User: The target is the transcriptional regulatory protein DegU from Amycolatopsis.

Target sequence: MNNSIGSSETAARASVAVAVHSSDVMSKLGMTRLLAAERRFKLLTEASEFAAADVILLIEESVRGETLALPERIRAASPLKTPPRCVIVADDCPESLLLPAIGCGLAALLPRGEIDTGALIRTIAGVSRGAVDLPPPLQACLLAELDRVVNEVLKPRGIMLSGVSAREREVLRLLAEGCDTDEIAAELVYSRSLIKNIIREVMDRYGLRNRSHAVAYAIRRGII

Starting minibinder sequence: MSIRKRRLLDKLQDLIDQLENMKKTEYEALYEAVEEVEDMDEIDWLSAELDIKIAKHDAKMNQ

Backbone model:
Amino acid sequence: MNNSIGSSETAARASVAVAVHSSDVMSKLGMTRLLAAERRFKLLTEASEFAAADVILLIEESVRGETLALPERIRAASPLKTPPRCVIVADDCPESLLLPAIGCGLAALLPRGEIDTGALIRTIAGVSRGAVDLPPPLQACLLAELDRVVNEVLKPRGIMLSGVSAREREVLRLLAEGCDTDEIAAELVYSRSLIKNIIREVMDRYGLRNRSHAVAYAIRRGII
Amino acid sequence: MSIRKRRLLDKLQDLIDQLENMKKTEYEALYEAVEEVEDMDEIDWLSAELDIKIAKHDAKMNQ
């Protein structure tokens, strides 16, 4: 139902379904009207329609934690193989919300005072095709936040960006060298129970069937 | 058109005249959308929301 209504005679494919939302009713009405002239888009303005979205468009003065709840819900409810990505048009986005926004599917964060209608339309269309459009200052913020998370959250907990701990990585490395549980325990000075538990936890985490599969996975992902 | 709708549109135009860039374009599109609204309950609701927006705008301009 989401892409088969109305006139679409100018589109090379079915129109792009765009969920349009703002906590500011005036912004939502204005933006909806502004985008209505673009025939490539099918605008979804009611929450009951949002699960059908190809792109989520949020218009806000400032991004807040509650702003991100909606794209989380839309993405969770989406029937699409690739959940929709999010375009946020805002005057301000606190640095502390950048990673959460990425986690909610943020693909573009556009400054409301500097963007024109043509640029917005191009960004929405690009995101529907998989593009990401973050201005250089926002790219710098993302890298700074990633650096902070690595150094302040992951490293103190022994967690590597790969998603395994340094301890887990060393166990996987020794498995790849052909060591059995006793040999790994002796090498790392751990109990056999701990080694078995580490291996089990890694296999459970990634749905791996056995130790050989875990080693292959680790090599393919560059963990080891 | 009704007096209430005309008053809503006049207030909206006054706000638009104070806006710039993308916000101005958004609110010009809003004006066109409001012109098509015929339901008086919707008009009354929009007028109340616009009053809030104008007050917020005026407060920022006085900072």

Expert: All structures and binding outcomes here are a structure prediction model's estimates, not assay measurements.

User: What does Leu50Ile do in the binder's third helix?

Expert: Leu50Ile is expected to reduce affinity, so the starting design remains the parent. Leucine only grazes target Met26, whereas isoleucine packs against it, and binder Lys53 loses its salt bridge to target Glu61. These contacts don't settle the cause, though isoleucine's branching near the backbone may suit the helix less well.

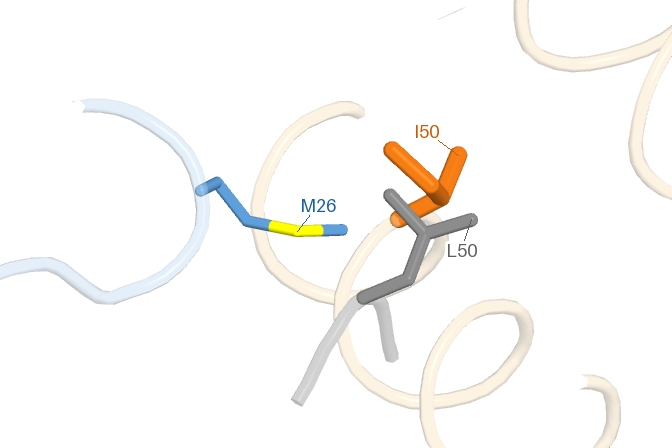
Leu50Ile beside target Met26, with the old side chain gray, the new one orange and the target's residues blue. Dashes in these pictures mark polar contacts in a single prediction; the text goes by what most predictions agree on, which may be fewer bonds.

User: What about Ala29Thr, in the second helix?

Expert: This mutation is also expected to reduce affinity and is dropped. Ala29 nestles against target Gly30, Arg33 and Leu34, while the mutant cannot be placed reliably on the target. The spot may be too snug for a larger, more polar side chain.

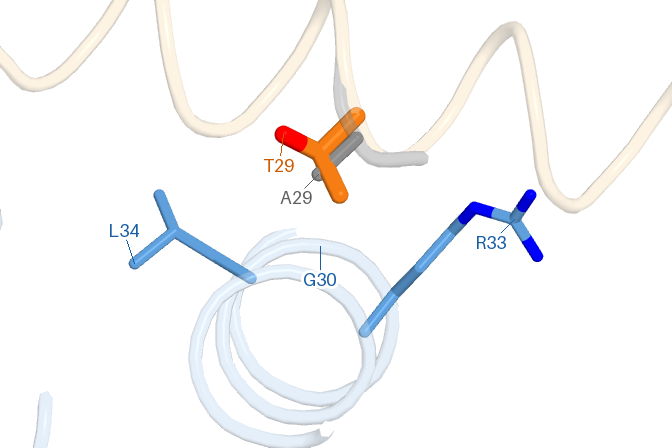
Ala29Thr with target Gly30, Arg33 and Leu34.

User: And Thr25Tyr, a turn earlier?

Expert: Predicted affinity is about the same, so the parent keeps threonine. Both side chains rest on target Leu34. Tyrosine also reaches target Asp116, and binder Met22 picks up target Arg112, but the extra contact brings no evident benefit.

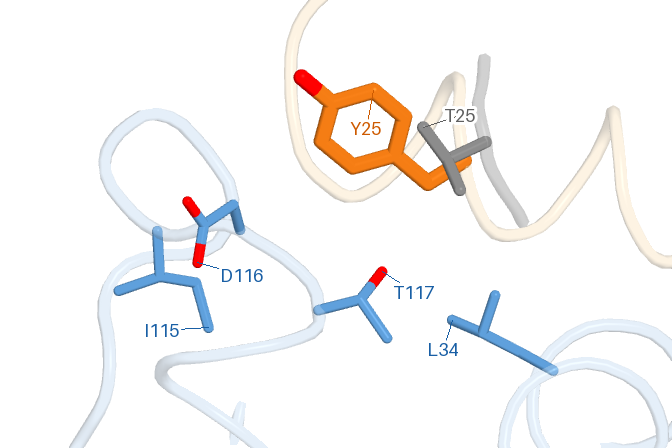
Thr25Tyr with target Leu34, Ile115, Asp116 and Thr117.

User: How does Glu26Val fare?

Expert: It is expected to reduce affinity sharply and is set aside. Glu26, in the second helix, lies against target Met31 and forms a salt bridge with target Arg112. Valine is short and uncharged, so it cannot make that bridge, which may be why no dependable complex is predicted.

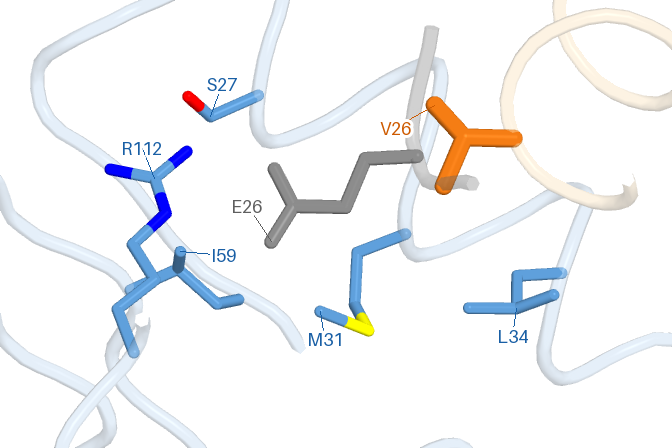
Glu26Val overlaid on the parent's pose, near target Ser27, Met31 and Arg112.

User: What happens with Glu26Lys?

Expert: Lysine, too, is expected to reduce affinity greatly, and Glu26 stays. The mutant's placement is uncertain. Lysine has the length to lie along target Met31, but it would bring a positive charge toward target Arg112, plausibly turning attraction into repulsion.

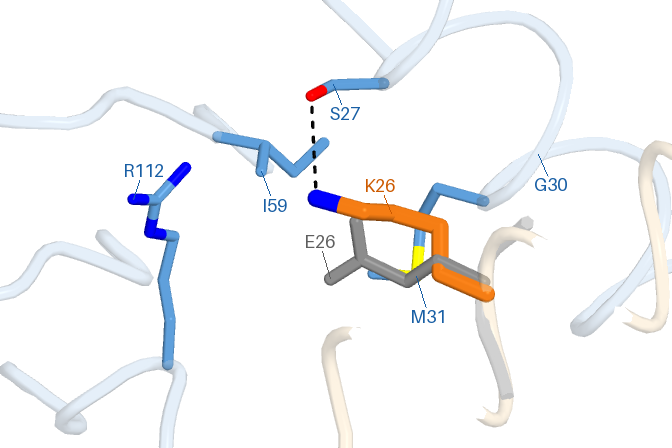
Glu26Lys with target Ser27, Met31 and Arg112.

User: What does Ala33Val do, further along that helix?

Expert: Ala33Val is expected to enhance affinity, and this mutant becomes the parent. Alanine hardly reaches target Arg33, while valine packs against it. Arginine has a hydrocarbon stretch below its charged tip, which may offer a useful surface for the larger nonpolar side chain.

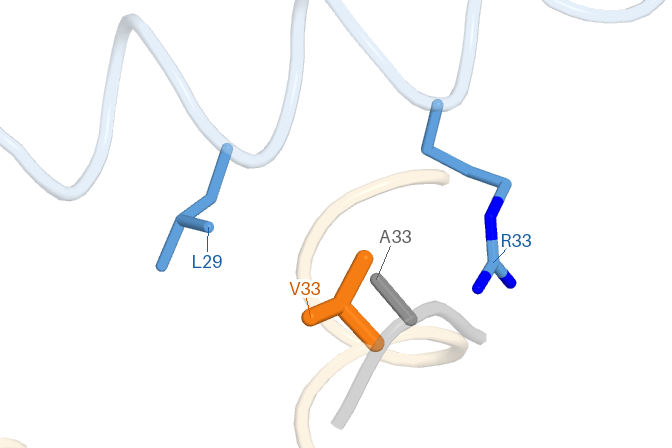
Ala33Val with target Leu29 and Arg33.

User: And Lys53Gln, in the third helix?

Expert: It is expected to enhance affinity and is carried forward alongside Val33. Lysine forms salt bridges with target Asp24 and Glu61. Glutamine gives these up, keeps the packing on Asp24 and adds contact with target Met26. Elsewhere, hydrogen bonds appear from binder Glu26 to target Ser27 and from binder Tyr27 to target Asp24, while binder Glu49 leaves target Met26. The new arrangement seems to outweigh the lost charge pairs.

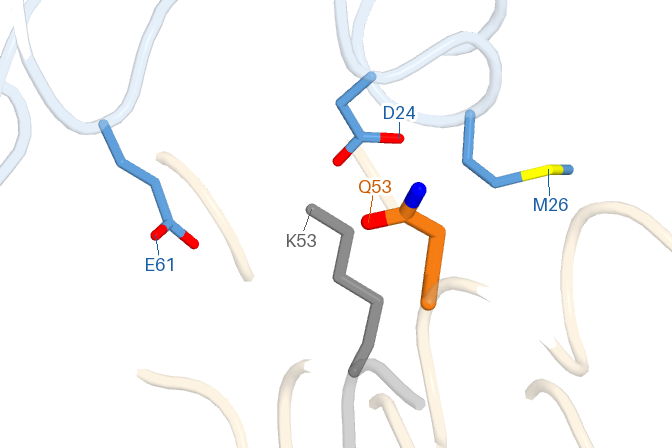
Lys53Gln with target Asp24, Met26 and Glu61.

User: How does Leu46Lys compare with that parent?

Expert: It is expected to reduce affinity substantially and is not kept. Leu46, in the third helix, only brushes target Met26 and Leu29, yet with lysine there is no convincing bound arrangement. A charge may be unwelcome beside these nonpolar residues, or leucine's shape may support the binder's own fold.

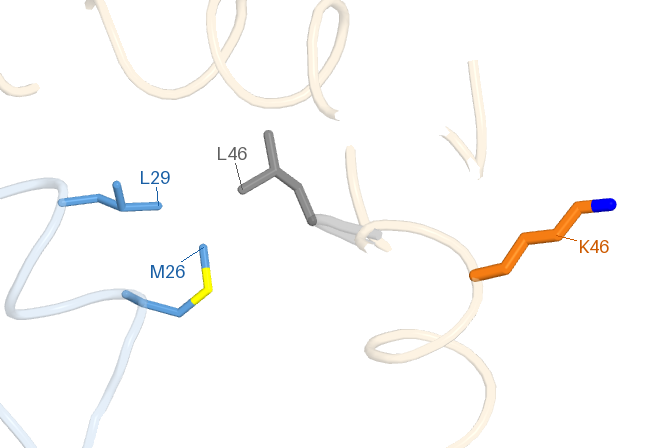
Leu46Lys overlaid on the parent's pose, beside target Met26 and Leu29.

User: What about Met22Leu, early in the second helix?

Expert: This mutation is expected to reduce affinity steeply, so methionine stays. Met22 fits against target Met31, Arg112, Ile115 and Asp116, and its backbone hydrogen-bonds to that of Arg112. The mutant's position is unresolved. Both residues are hydrophobic, which suggests that the site needs methionine's flexible, unbranched shape.

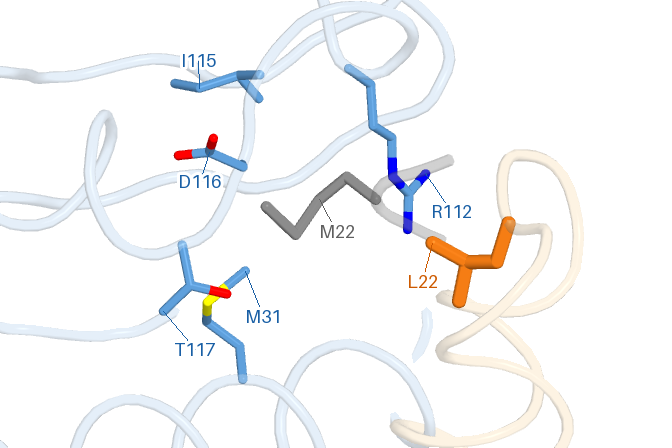
Met22Leu overlaid on the parent's pose, among target Met31, Arg112, Ile115 and Asp116.

User: What is predicted for Glu26Ile?

Expert: Isoleucine is expected to reduce affinity by a wide margin, and the parent is unchanged. Glu26 now hydrogen-bonds to target Ser27 as well as meeting target Met31 and Arg112. No reliable complex emerges for the mutant, probably because a hydrocarbon side chain supplies neither the hydrogen bond nor the salt bridge.

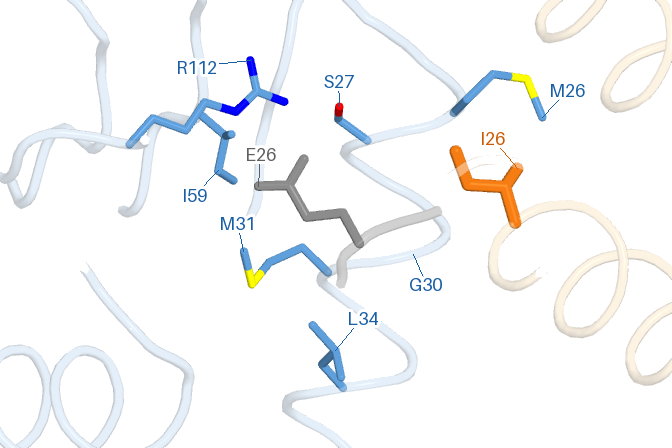
Glu26Ile overlaid on the parent's pose, near target Ser27, Met31 and Arg112.

User: And Leu50Tyr?

Expert: Leu50Tyr is expected to reduce affinity severely and is discarded. Leucine makes only glancing contact with target Met26, and the tyrosine mutant has no well-defined placement. Taken with the isoleucine result, this suggests that leucine's shape matters here, and a bulky ring may not fit.

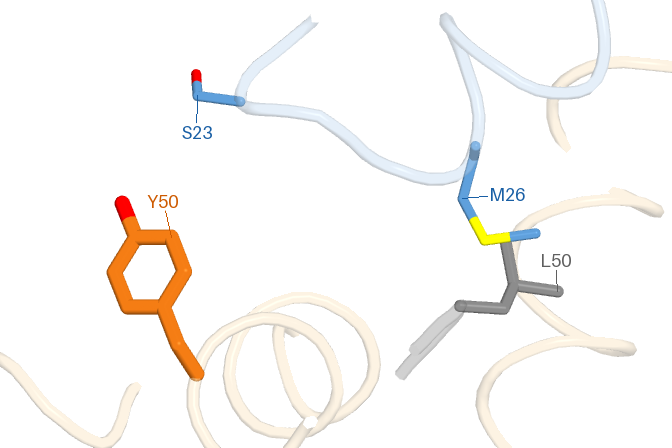
Leu50Tyr overlaid on the parent's pose, beside target Ser23 and Met26.

User: What does Leu46Tyr do?

Expert: It is expected to reduce affinity strongly, so Leu46 remains. The parent's light contact with target Met26 and Leu29 gives way to an uncertain complex. Since neutral tyrosine fares poorly just as lysine does, charge alone is an unlikely explanation, and leucine's size and nonpolar character probably count.

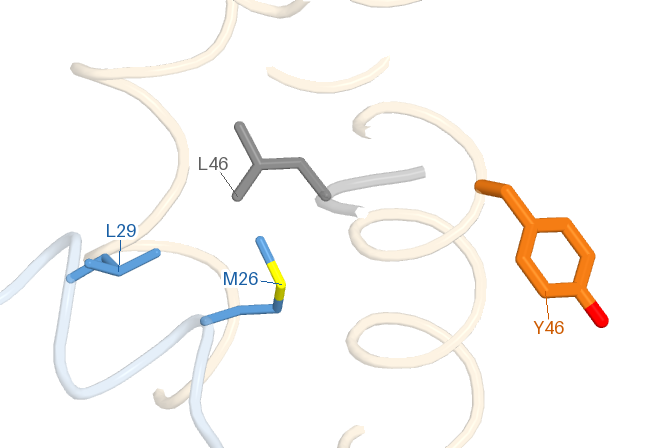
Leu46Tyr overlaid on the parent's pose, beside target Met26 and Leu29.

User: How about Glu26Asp?

Expert: Even this conservative mutation is expected to reduce affinity greatly, and it is dropped. The mutant cannot be positioned with confidence. Aspartate keeps the negative charge but is one carbon shorter, so it may be unable to reach target Arg112 and Ser27 while lying against target Met31.

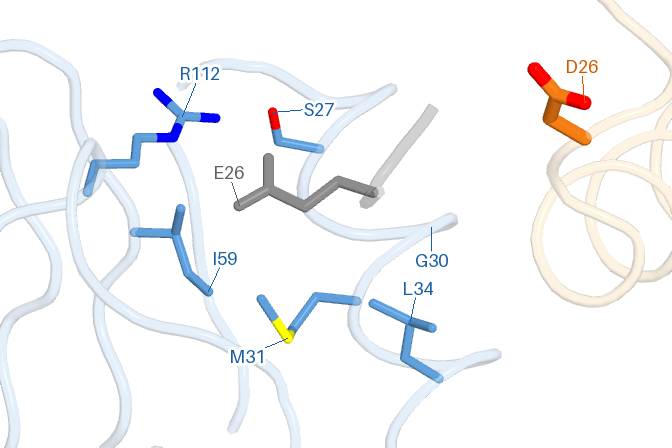
Glu26Asp overlaid on the parent's pose, near target Ser27, Met31 and Arg112.

User: What happens with Asn21Gly, in the loop before the second helix?

Expert: Asn21Gly is expected to enhance affinity greatly, and it joins Val33 and Gln53 in the parent. Asparagine rests on target Gly113, whereas glycine just skims target Arg112 and Gly113. Binder Glu49 regains target Met26, and binder Lys23 loses a salt bridge to target Glu61. These contacts don't explain so large a gain. Glycine's small size and backbone freedom may let the binder's loop settle more comfortably against the target's.

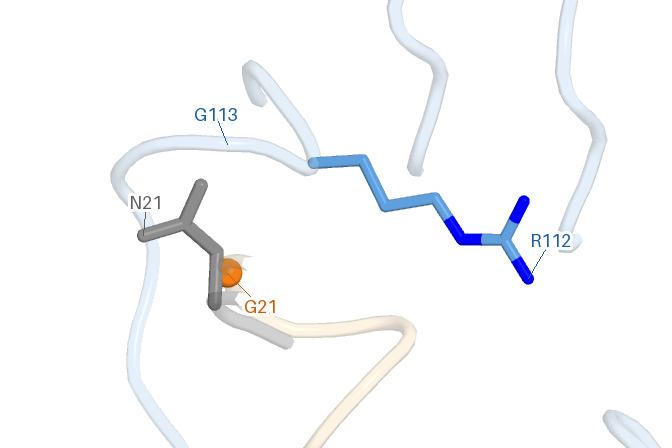
Asn21Gly with target Arg112 and Gly113.

User: How does Glu26Gln fare on this parent?

Expert: It is expected to reduce affinity sharply, so glutamate is retained. Glutamine still lies against target Met31, but the salt bridge to target Arg112 becomes a hydrogen bond, and the bond to target Ser27 disappears. Binder Glu49 also loses contact with target Met26. Glutamine is nearly glutamate's size, so this result and the aspartate one suggest that both charge and reach are needed.

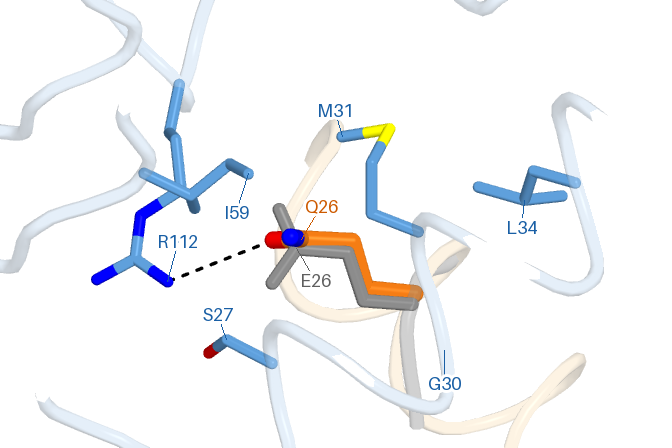
Glu26Gln with target Ser27, Met31 and Arg112.

User: And Glu32Tyr, in the second helix?

Expert: Affinity is expected to stay much the same, and the parent keeps Glu32. Its salt bridge with target Arg33 is replaced by a faint touch from tyrosine. That bridge appears dispensable, perhaps because binder Glu36 also pairs with the same arginine.

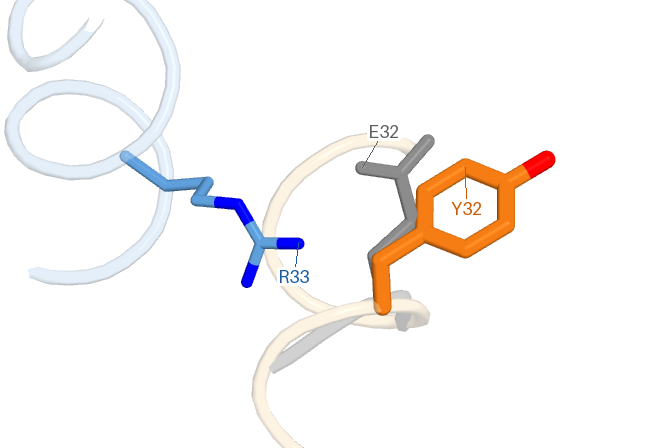
Glu32Tyr with target Arg33.

User: Which design ranks highest, and what does this target want from a binder?

Expert: The design carrying Asn21Gly, Ala33Val and Lys53Gln ranks highest, and together these mutations are expected to enhance affinity greatly over the start.

Final sequence: MSIRKRRLLDKLQDLIDQLEGMKKTEYEALYEVVEEVEDMDEIDWLSAELDIQIAKHDAKMNQ

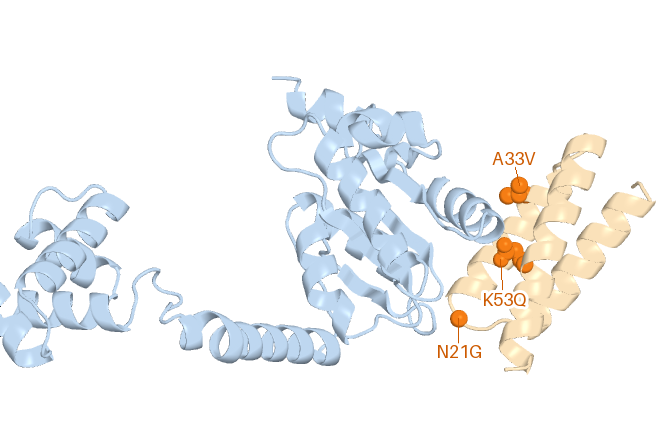
The whole final complex, with the target pale blue, the binder pale orange and the changes Asn21Gly, Ala33Val and Lys53Gln as orange spheres.

The predictions favor an interface anchored by the binder's second helix. Position 26 calls for glutamate, which lies on target Met31, hydrogen-bonds to target Ser27 and pairs with target Arg112. Position 22 favors flexible methionine against target Met31 and the loop around target Ile115, with glycine just before it at 21. Small alanine suits position 29, opposite target Gly30, while position 33 benefits from valine against target Arg33.

A nonpolar patch around target Met26 is covered by binder Tyr27, Leu30, Leu46, Glu49 and Leu50. Leucine is preferred to the alternatives tried at 46 and 50, even where its contact looks light. Nearby, neutral glutamine is favored over lysine at 53, beside target Asp24. Binder positions 25 and 32 accept tyrosine without a clear gain.

The predictions argue against altering the charge or length of binder Glu26, putting leucine at 22 or threonine at 29, and replacing the leucines with lysine or tyrosine at 46, or isoleucine or tyrosine at 50.